Mutating an antibody Fv against a DUF721 domain-containing protein

The target is a DUF721 domain-containing protein from Acidobacteriota.

Target sequence: MPAALMELLRTTPLSVGKVGFAWRAVVGPAIERATSVKLEGDMLIVETTSPQWANEIRRSSATILMRLESFLGKDVVKSITVRRHHR

Starting Fv, numbered sequentially along each chain: VH: EVQLVESGGGVVQPGGSLRLSCAASGFTFSSSVMHWVRQAPGKGLEWVSVIHYEGGVTYYADSVKGRFSISRDDSKNSLYLQMNSLRTEDTALYYCAKATKYPDDDDDIYVYPIDVWGQGTTVTVSS VL: QSVLTQPPSASGTPGQRVTISCSGSSSLFARLDVNWYQQLPGTAPKLLIYSNNKRPSGVPDRFSGSKSGTSASLAISGLQSEDEADYYCAAYELLFEWVFGGGTKLTVL

Predicted complex (target, then binder):
């Protein structure tokens, strides 16, 4: 991700689309397609039906938070909670 | 016994292409996370790429992104690396590697370190 | 380029304890899991330590790992001649992505 695009994103008002774009940029299109994300306050809620992706996202959460900060700015997302949907 | 056998290495000019193969046996390939790792002559290890069994999820090192493509054929227990636009800095021994499930902490969390390696196949990119 | 830094070489005599360090260029390193690999001459790497300090079955307990802040260490106690090898740290960054250190050549004198 070019530094200029990241800085432009950082200065744009927060929105559902901005959070979704940042998520896809950090985790890639395949994981983005297999998950859904919602920002509640400063907590990013990630939902998936895959127990393996849930585990790996939890394990990767520190890196994901750091990279989301590059897109969204400091203190926007402070934690990640992974929920697994059942049928 | 888990075995990984790489093939398809060779000598190629800059800008050329090669396709590496890795034949796997001794484990359930279709449920395994697979990696390519390379080692330039006299140098250290460099992670190249991973492919997950679920959804065909792939990731690449920045140094190869856009030029290399990892793939798998579960019916043939085979892993592949398509290498395009090759550069002299891609010269290396290329290892096929398997992640293995290991326990982590007491809360039923598992981790998947790169664990089993093949012997590698040599790629030389030179004019 | 973010890289894990290891000393290029280390040495010891049989029976000694040797440590090999690994440090990350990023403050994030403190939160990453670190593995250690042994590569004997002419062979493929072997996993020695996973998740900072855990040993796979079959790895002698004289190999141990630790991690504190921005630094990780592999310790080899009761050094033996067969421990002469290259040693690599690796950090788990994101969703099955890894980065390797530059390696440390251990010589047993």
């Amino acid at each position: 991700m070019p530094a200029a695009l990241m800085e432009l994103l950082r200065t744009t008002p927060l929105s559902v689309g901005k959070v979704g774009f940042a998520w896809r940029a950090v985790v890639g299109p395949a994981i983005e397609r297999a998950t859904s994300v919602k920002l509640e306050g400063d907590m990013l809620i990630v939902e998936t039906t895959s127990p393996q992706w849930a585990n790996e996202i939890r394990r990767s959460s520190a890196t994901i938070l750091m990279r989301l900060e590059s897109f969204l700015g400091k203190d926007v997302v402070k934690s990640i909670t992974v929920r697994r949907h059942h049928r | 016994e888990v075995q990984l056998v790489e093939s398809g290495g060779g000598v190629v000019q800059p800008g050329g292409s090669l396709r590496l193969s890795c034949a796997a046996s001794g484990f359930t390939f279709s449920s395994s996370v697979m990696h390519w790792v390379r080692q330039a002559p006299g140098k250290g290890l460099e992670w190249v790429s991973v492919i997950h069994y679920e959804g065909g999820v792939t990731y690449y090192a920045d140094s190869v992104k856009g030029r290399f493509s990892i793939s798998r054929d579960d019916s043939k227990n085979s892993l592949y690396l398509q290498m395009n636009s090759l550069r002299t800095e891609d010269t290396a021994l290329y290892y096929c590697a398997k992640a293995t499930k290991y326990p982590d902490d007491d809360d039923d969390i598992y981790v998947y370190p790169i664990d089993v390696w093949g012997q590698g196949t040599t790629v030389t990119v030179s004019s | 380029q973010s890289v894990l830094t290891q000393p290029p070489s280390a040495s010891g005599t049989p029976g000694q304890r040797v440590t090999i360090s690994c440090s990350g260029s990023s403050s994030l390193f403190a939160r990453l899991d670190v593995n250690w690999y042994q590569q004997l001459p002419g062979t493929a790497p072997k996993l020695l330590i996973y998740s900072n300090n855990k040993r796979p079955s079959g790895v002698p307990d004289r190999f141990s790992g630790s991690k504190s802040g921005t630094s990780a260490s592999l310790a080899i106690s009761g050094l033996q001649s067969e421990d002469e090898a290259d040693y690599y740290c690796a950090a788990y960054e994101l969703l099955f992505e890894w980065v390797f250190g530059g390696g440390t050549k251990l010589t047993v004198l």

Nothing here has been tested at the bench, so all structures and binding effects are computed predictions.

1. The first round pairs VH glutamate 54 to tyrosine (CDR-H2) with VL tyrosine 92 to lysine (CDR-L3). VH Glu54 hydrogen-bonds to target Ser50 and Trp53, while VL Tyr92 hydrogen-bonds to target Glu56 and lies against Arg59. The pair is predicted to be damaging, and the starting design remains the incumbent. The complex cannot be modelled with confidence, so there are no new contacts to interpret. Losing the original hydrogen bonds may matter, but neither mutation can be blamed individually.

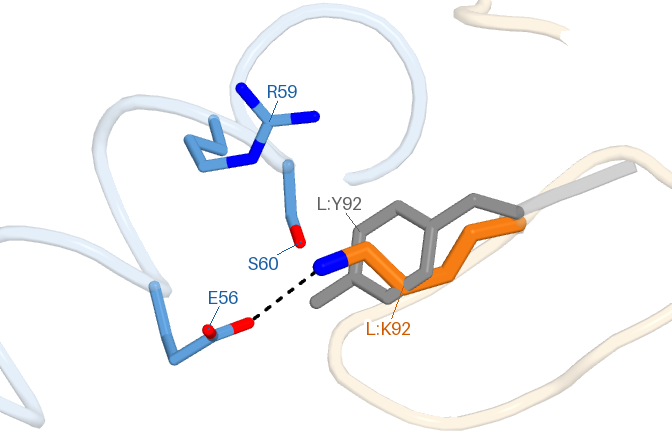
VL tyrosine 92 to lysine near target Glu56, Arg59 and Ser60, with the old side chain gray, the new one orange and target residues blue. Each close-up shows one of several predicted models, with close polar atoms joined by dashes; only those that persist from model to model count as bonds in the text.

2. Next is VH glycine 55 to tryptophan in CDR-H2, where the glycine has no consistent contact with the target. This is predicted to bind far better and becomes the incumbent. The indole rests against target Ile31, Ala34, Ser50 and Trp53, while VH Glu54 trades its hydrogen bond to Trp53 for packing. The large ring probably buries a mostly nonpolar patch that glycine leaves uncovered.

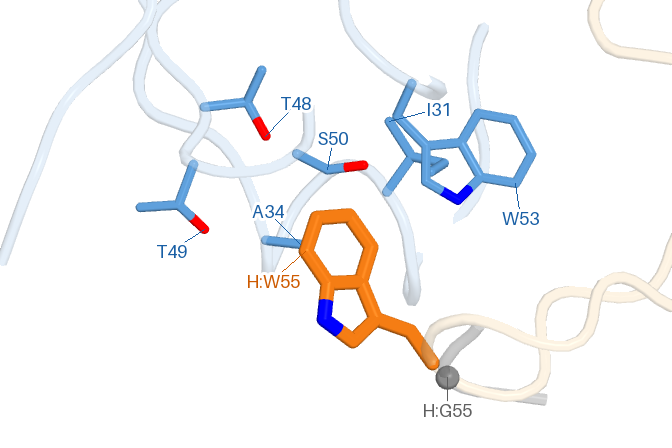
VH glycine 55 to tryptophan, with target Ile31, Ala34, Ser50 and Trp53.

3. VL leucine 28 to glutamate changes a CDR-L1 residue that leans on target Ala62, Thr63 and Met66. The mutant underperforms in silico and is dropped. Glutamate keeps the Met66 contact and forms a salt bridge with target Arg67, but lets go of Ala62 and Thr63. An exposed ion pair apparently does not repay the lost hydrophobic coverage of this helix.

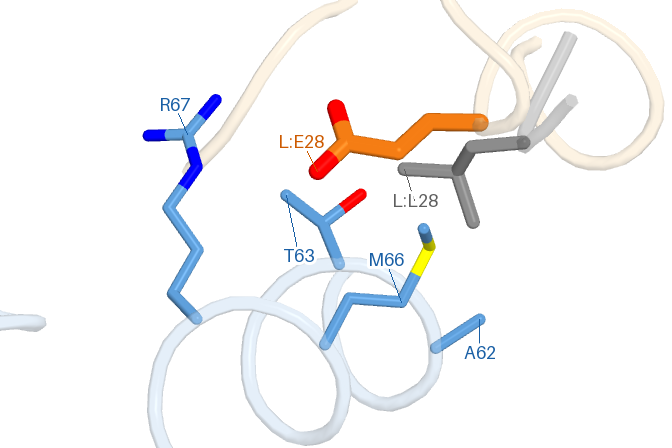
VL leucine 28 to glutamate, with target Ala62, Thr63, Met66 and Arg67.

4. In CDR-H3, VH valine 111 to asparagine replaces a side chain nestled against target Arg59. It is predicted to weaken binding, so valine stays. Asparagine hydrogen-bonds to Arg59 instead, and VH Trp55 loses touch with target Ile31. Arginine has a nonpolar stem, and covering it may be worth more than a hydrogen bond that competes with water.

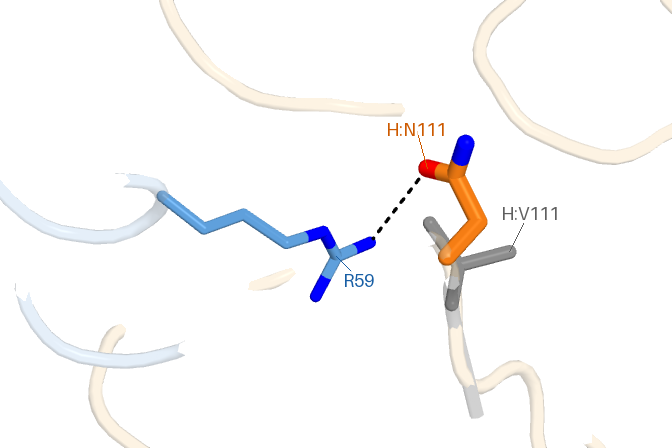
VH valine 111 to asparagine, beside target Arg59.

5. VH tyrosine 59 to phenylalanine removes a hydroxyl in CDR-H2. The tyrosine touches target Val27 and hydrogen-bonds to its backbone. The result is a poorer predicted binder, and the incumbent stands. Phenylalanine contacts target Ile31 instead, while VH Trp55 loses Ile31 and VH Val57 loses target Ala30. The hydroxyl likely anchors the ring and helps position the loop.

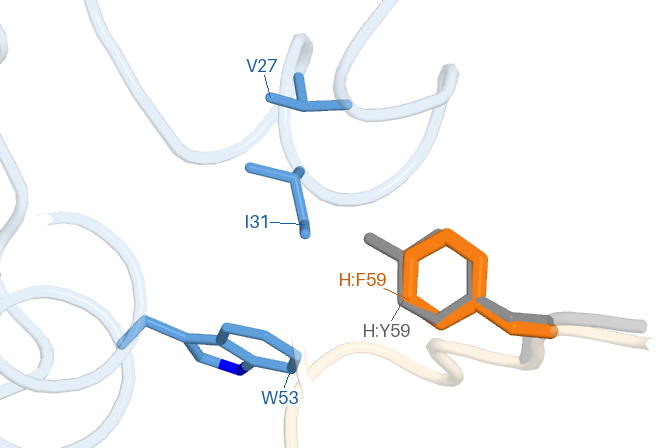
VH tyrosine 59 to phenylalanine, with target Val27, Ile31 and Trp53.

6. VL leucine 94 to glutamine alters a CDR-L3 residue resting on target Thr63 and Ile64. This outperforms the incumbent in silico and replaces it. Glutamine hydrogen-bonds to the backbone of target Val26 and lies along Ser60, Thr63 and Arg67. These fairly polar surroundings may simply be a poor home for a bulky hydrophobe.

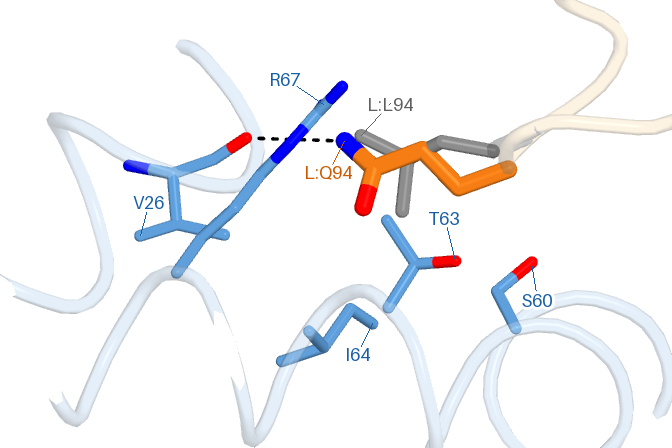
VL leucine 94 to glutamine, with target Val26, Ser60, Thr63, Ile64 and Arg67.

7. This round tries VH tyrosine 59 to leucine, replacing the ring that holds target Val27 through packing and a backbone hydrogen bond. Leucine is predicted to bind worse and is not kept. It only grazes Val27, and VH Val57 again loses target Ala30. Hydrophobicity alone seems insufficient without tyrosine's reach and hydroxyl.

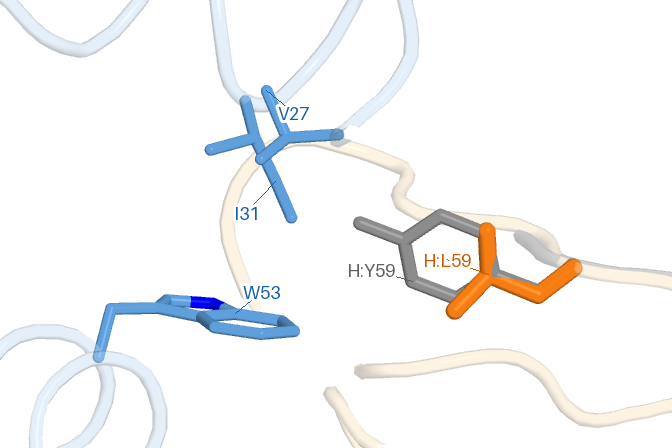
VH tyrosine 59 to leucine, with target Val27, Ile31 and Trp53.

8. Two CDR-L3 mutations come together: VL glutamine 94 to glycine and VL glutamate 97 to glutamine. Gln94 has its bond to the target Val26 backbone and contacts with Ser60, Thr63 and Arg67, whereas Glu97 just brushes Arg67. The combination is predicted to be advantageous, and both are carried forward. Gly94 makes only faint contact with Ser60 and Thr63, and Gln97 remains marginal to Arg67. Nearby, VL Glu93 gains a backbone hydrogen bond to target Arg67 and VL Tyr92 settles against target Glu56, although VH His52, Tyr53 and Tyr112 lose contacts with target Gln52. The loop may be seating differently, but the contacts do not clearly explain the gain, and neither mutation is isolated. The Val26 bond does appear dispensable.

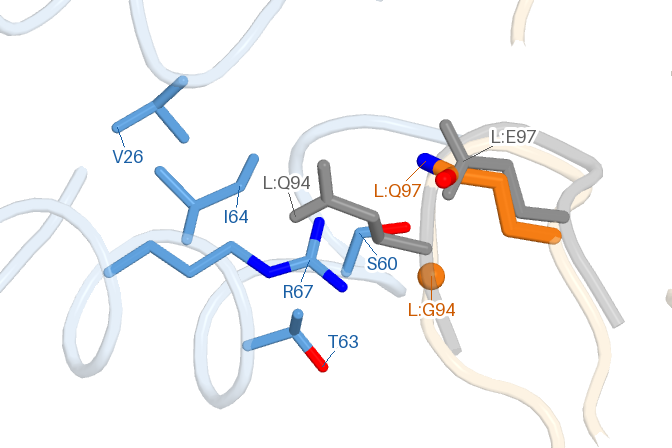
VL glutamine 94 to glycine and VL glutamate 97 to glutamine, with target Val26, Ser60, Thr63, Ile64 and Arg67.

9. VH histidine 52 to methionine swaps a CDR-H2 ring lying against target Trp53. The swap is predicted to weaken binding and is set aside. Methionine still reaches Trp53, but VH Glu54 no longer does, and VL Glu93 loses a salt bridge with target Arg67. A flat, rigid ring may organize this site better than a flexible chain.

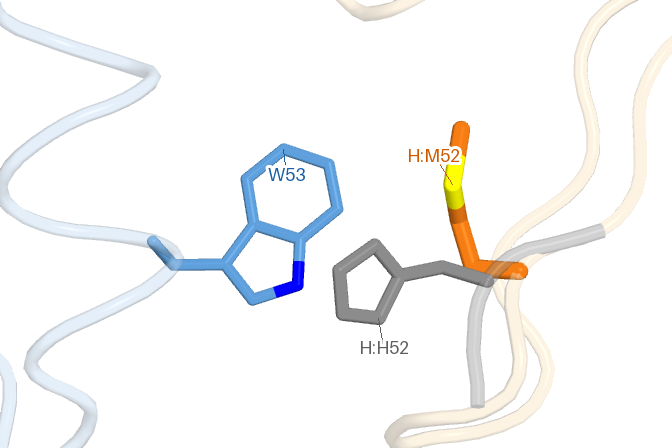
VH histidine 52 to methionine, beside target Trp53.

10. VH tyrosine 59 to valine is combined with VH isoleucine 109 to threonine in CDR-H3. Tyr59 holds target Val27 as before, and Ile109 has no lasting target contact. Together they underperform in silico, leaving the incumbent unchanged. Val59 makes no stable contact, Thr109 only skims target Asn55 and Arg59, and VL Glu93 loses both links to target Arg67. Removing the tyrosine is a plausible cause given rounds 5 and 7, though threonine could contribute.

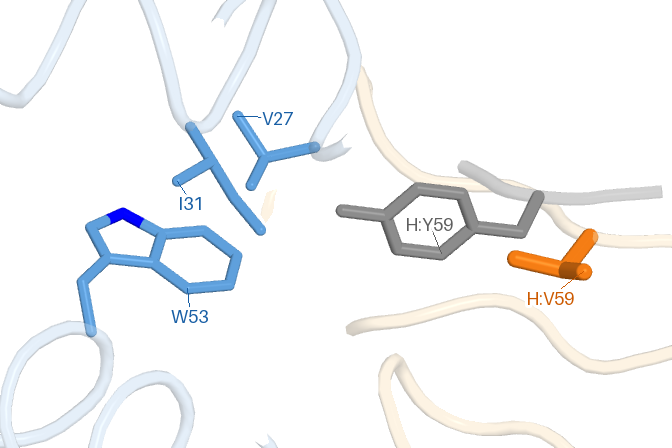
VH tyrosine 59 to valine, with target Val27, Ile31 and Trp53.

11. Here VL aspartate 33 to glutamine (CDR-L1) accompanies VL leucine 95 to isoleucine (CDR-L3). Asp33 hardly contacts target Arg59, while Leu95 fits against target Val27, Ser60 and Ile64, with a backbone hydrogen bond to Ser60. The double mutant is a poorer predicted binder and is discarded. Gln33 hydrogen-bonds to Arg59, and Ile95 keeps the backbone bond and Ile64 but trades packing on Val27 and Ser60 for target Trp53. Either the altered branching or the lost negative charge near Arg59 could be responsible.

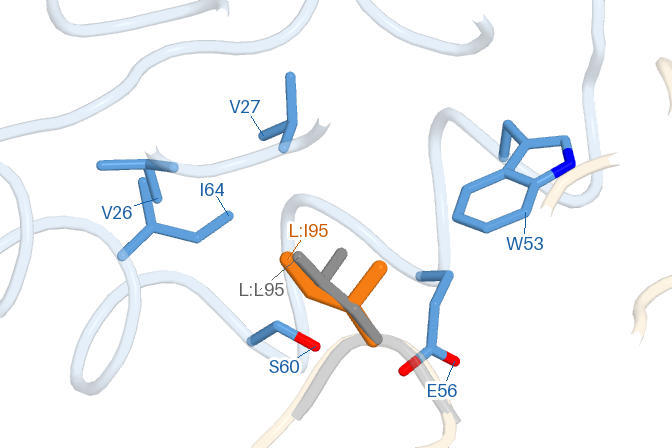
VL leucine 95 to isoleucine, with target Val27, Trp53, Ser60 and Ile64.

12. VH tyrosine 110 to tryptophan enlarges a CDR-H3 residue that only brushes target Arg59. It is predicted to be tolerated, with essentially no change, so the incumbent is retained. Tryptophan merely skims target Asn55 and Arg59, and probably has little surface to bury here.

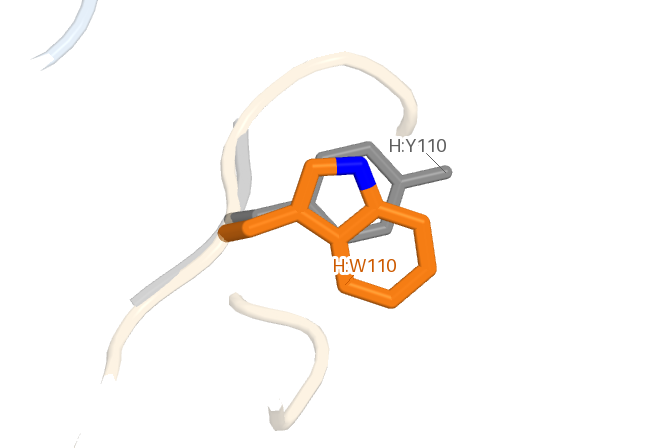
VH tyrosine 110 to tryptophan, with no target residue close enough to draw.

13. VH valine 57 to methionine lengthens a CDR-H2 side chain tucked against target Ile31 and Trp53. The mutant is predicted to bind far worse and is rejected. Methionine ends up loosely beside target Ala25 through Gly28, while VH Trp55 loses target Ser50 and VH Tyr59 loses its packing against target Val27. The space likely fits only a compact residue, so the longer one displaces the loop.

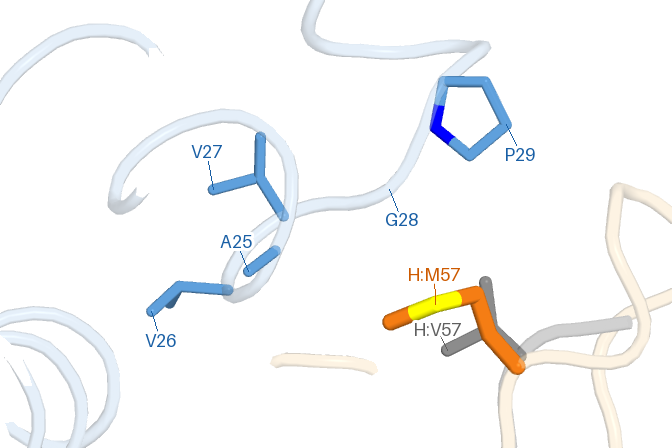
VH valine 57 to methionine near target Ala25 through Pro29, with the old binder overlaid on the new pose.

14. In CDR-L1, VL arginine 31 to threonine shortens a residue resting on target Ala62. Predicted binding is about the same, and arginine stays. Threonine scarcely reaches Ala62, which suggests that this contact contributes little.

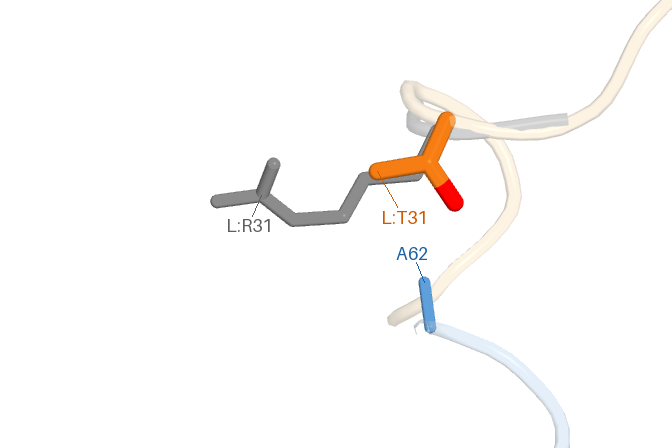
VL arginine 31 to threonine, beside target Ala62.

15. VH tyrosine 59 to arginine is paired with VL leucine 28 to arginine. The tyrosine grips target Val27, and the leucine covers target Ala62, Thr63 and Met66. This is predicted to be severely damaging, and neither mutation is kept. VH Arg59 hydrogen-bonds to the target Val26 backbone, while VL Arg28 touches Ala62 and bonds to Thr63 but gives up Met66. VH Glu54 loses target Ser50 and Trp53, and VH Trp55 loses target Ala34. Adding positive charge at two packing sites facing an arginine-rich target may unsettle the pose, though the two effects cannot be separated.

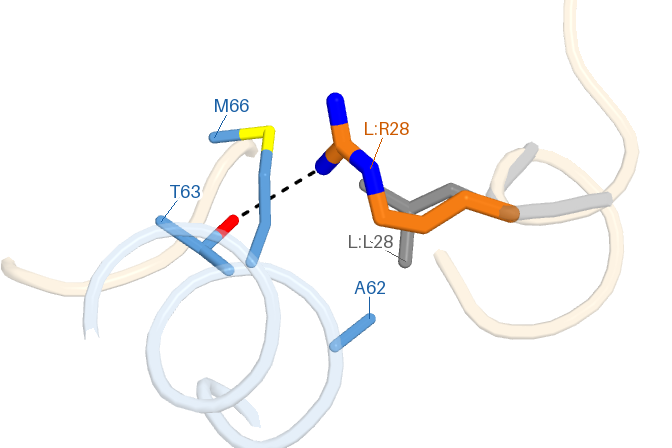
VL leucine 28 to arginine near target Ala62, Thr63 and Met66, with the old binder overlaid on the new pose.

The best design is the incumbent from round 8, carrying VH glycine 55 to tryptophan, VL leucine 94 to glycine and VL glutamate 97 to glutamine. It is predicted to bind far better than the start, with a confidently modelled interface.

Final sequence: VH: EVQLVESGGGVVQPGGSLRLSCAASGFTFSSSVMHWVRQAPGKGLEWVSVIHYEWGVTYYADSVKGRFSISRDDSKNSLYLQMNSLRTEDTALYYCAKATKYPDDDDDIYVYPIDVWGQGTTVTVSS VL: QSVLTQPPSASGTPGQRVTISCSGSSSLFARLDVNWYQQLPGTAPKLLIYSNNKRPSGVPDRFSGSKSGTSASLAISGLQSEDEADYYCAAYEGLFQWVFGGGTKLTVL

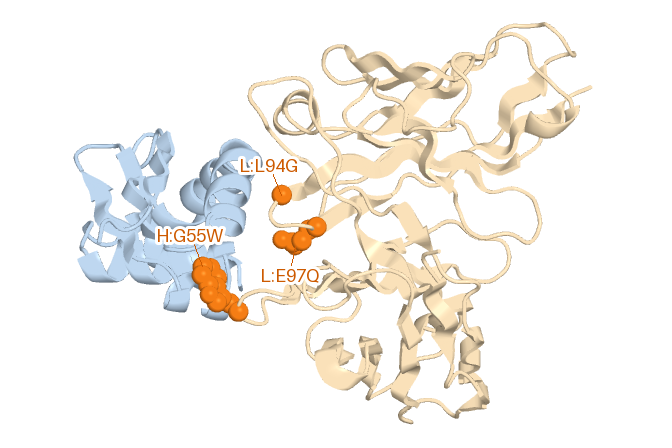
The final complex, with the target pale blue, the binder pale orange and side chains that differ from the start as orange spheres.

The predictions favor close, shape-matched coverage of the target's Val27, Ile31, Ala34 and Trp53. That means a large aromatic at VH 55, a compact valine at VH 57, histidine over methionine at VH 52, and tyrosine at VH 59 to reach the Val27 backbone. VH Glu54 adds a hydrogen bond to target Ser50, though it is never tested alone.

Along the target helix from Glu56 to Arg67, they favor nonpolar side chains at VH 111 and VL 28, and glutamine or glycine over leucine at VL 94, with glycine tested only alongside VL Gln97. VL Tyr92, Glu93, Leu95 and Phe96 supply further modelled contacts, while VH 110 and VL 31 each tolerate the substitution tried. The predictions argue against lengthening VH 57, replacing VH Tyr59, or trading snug packing at VH 111 or VL 28 for a hydrogen bond or salt bridge.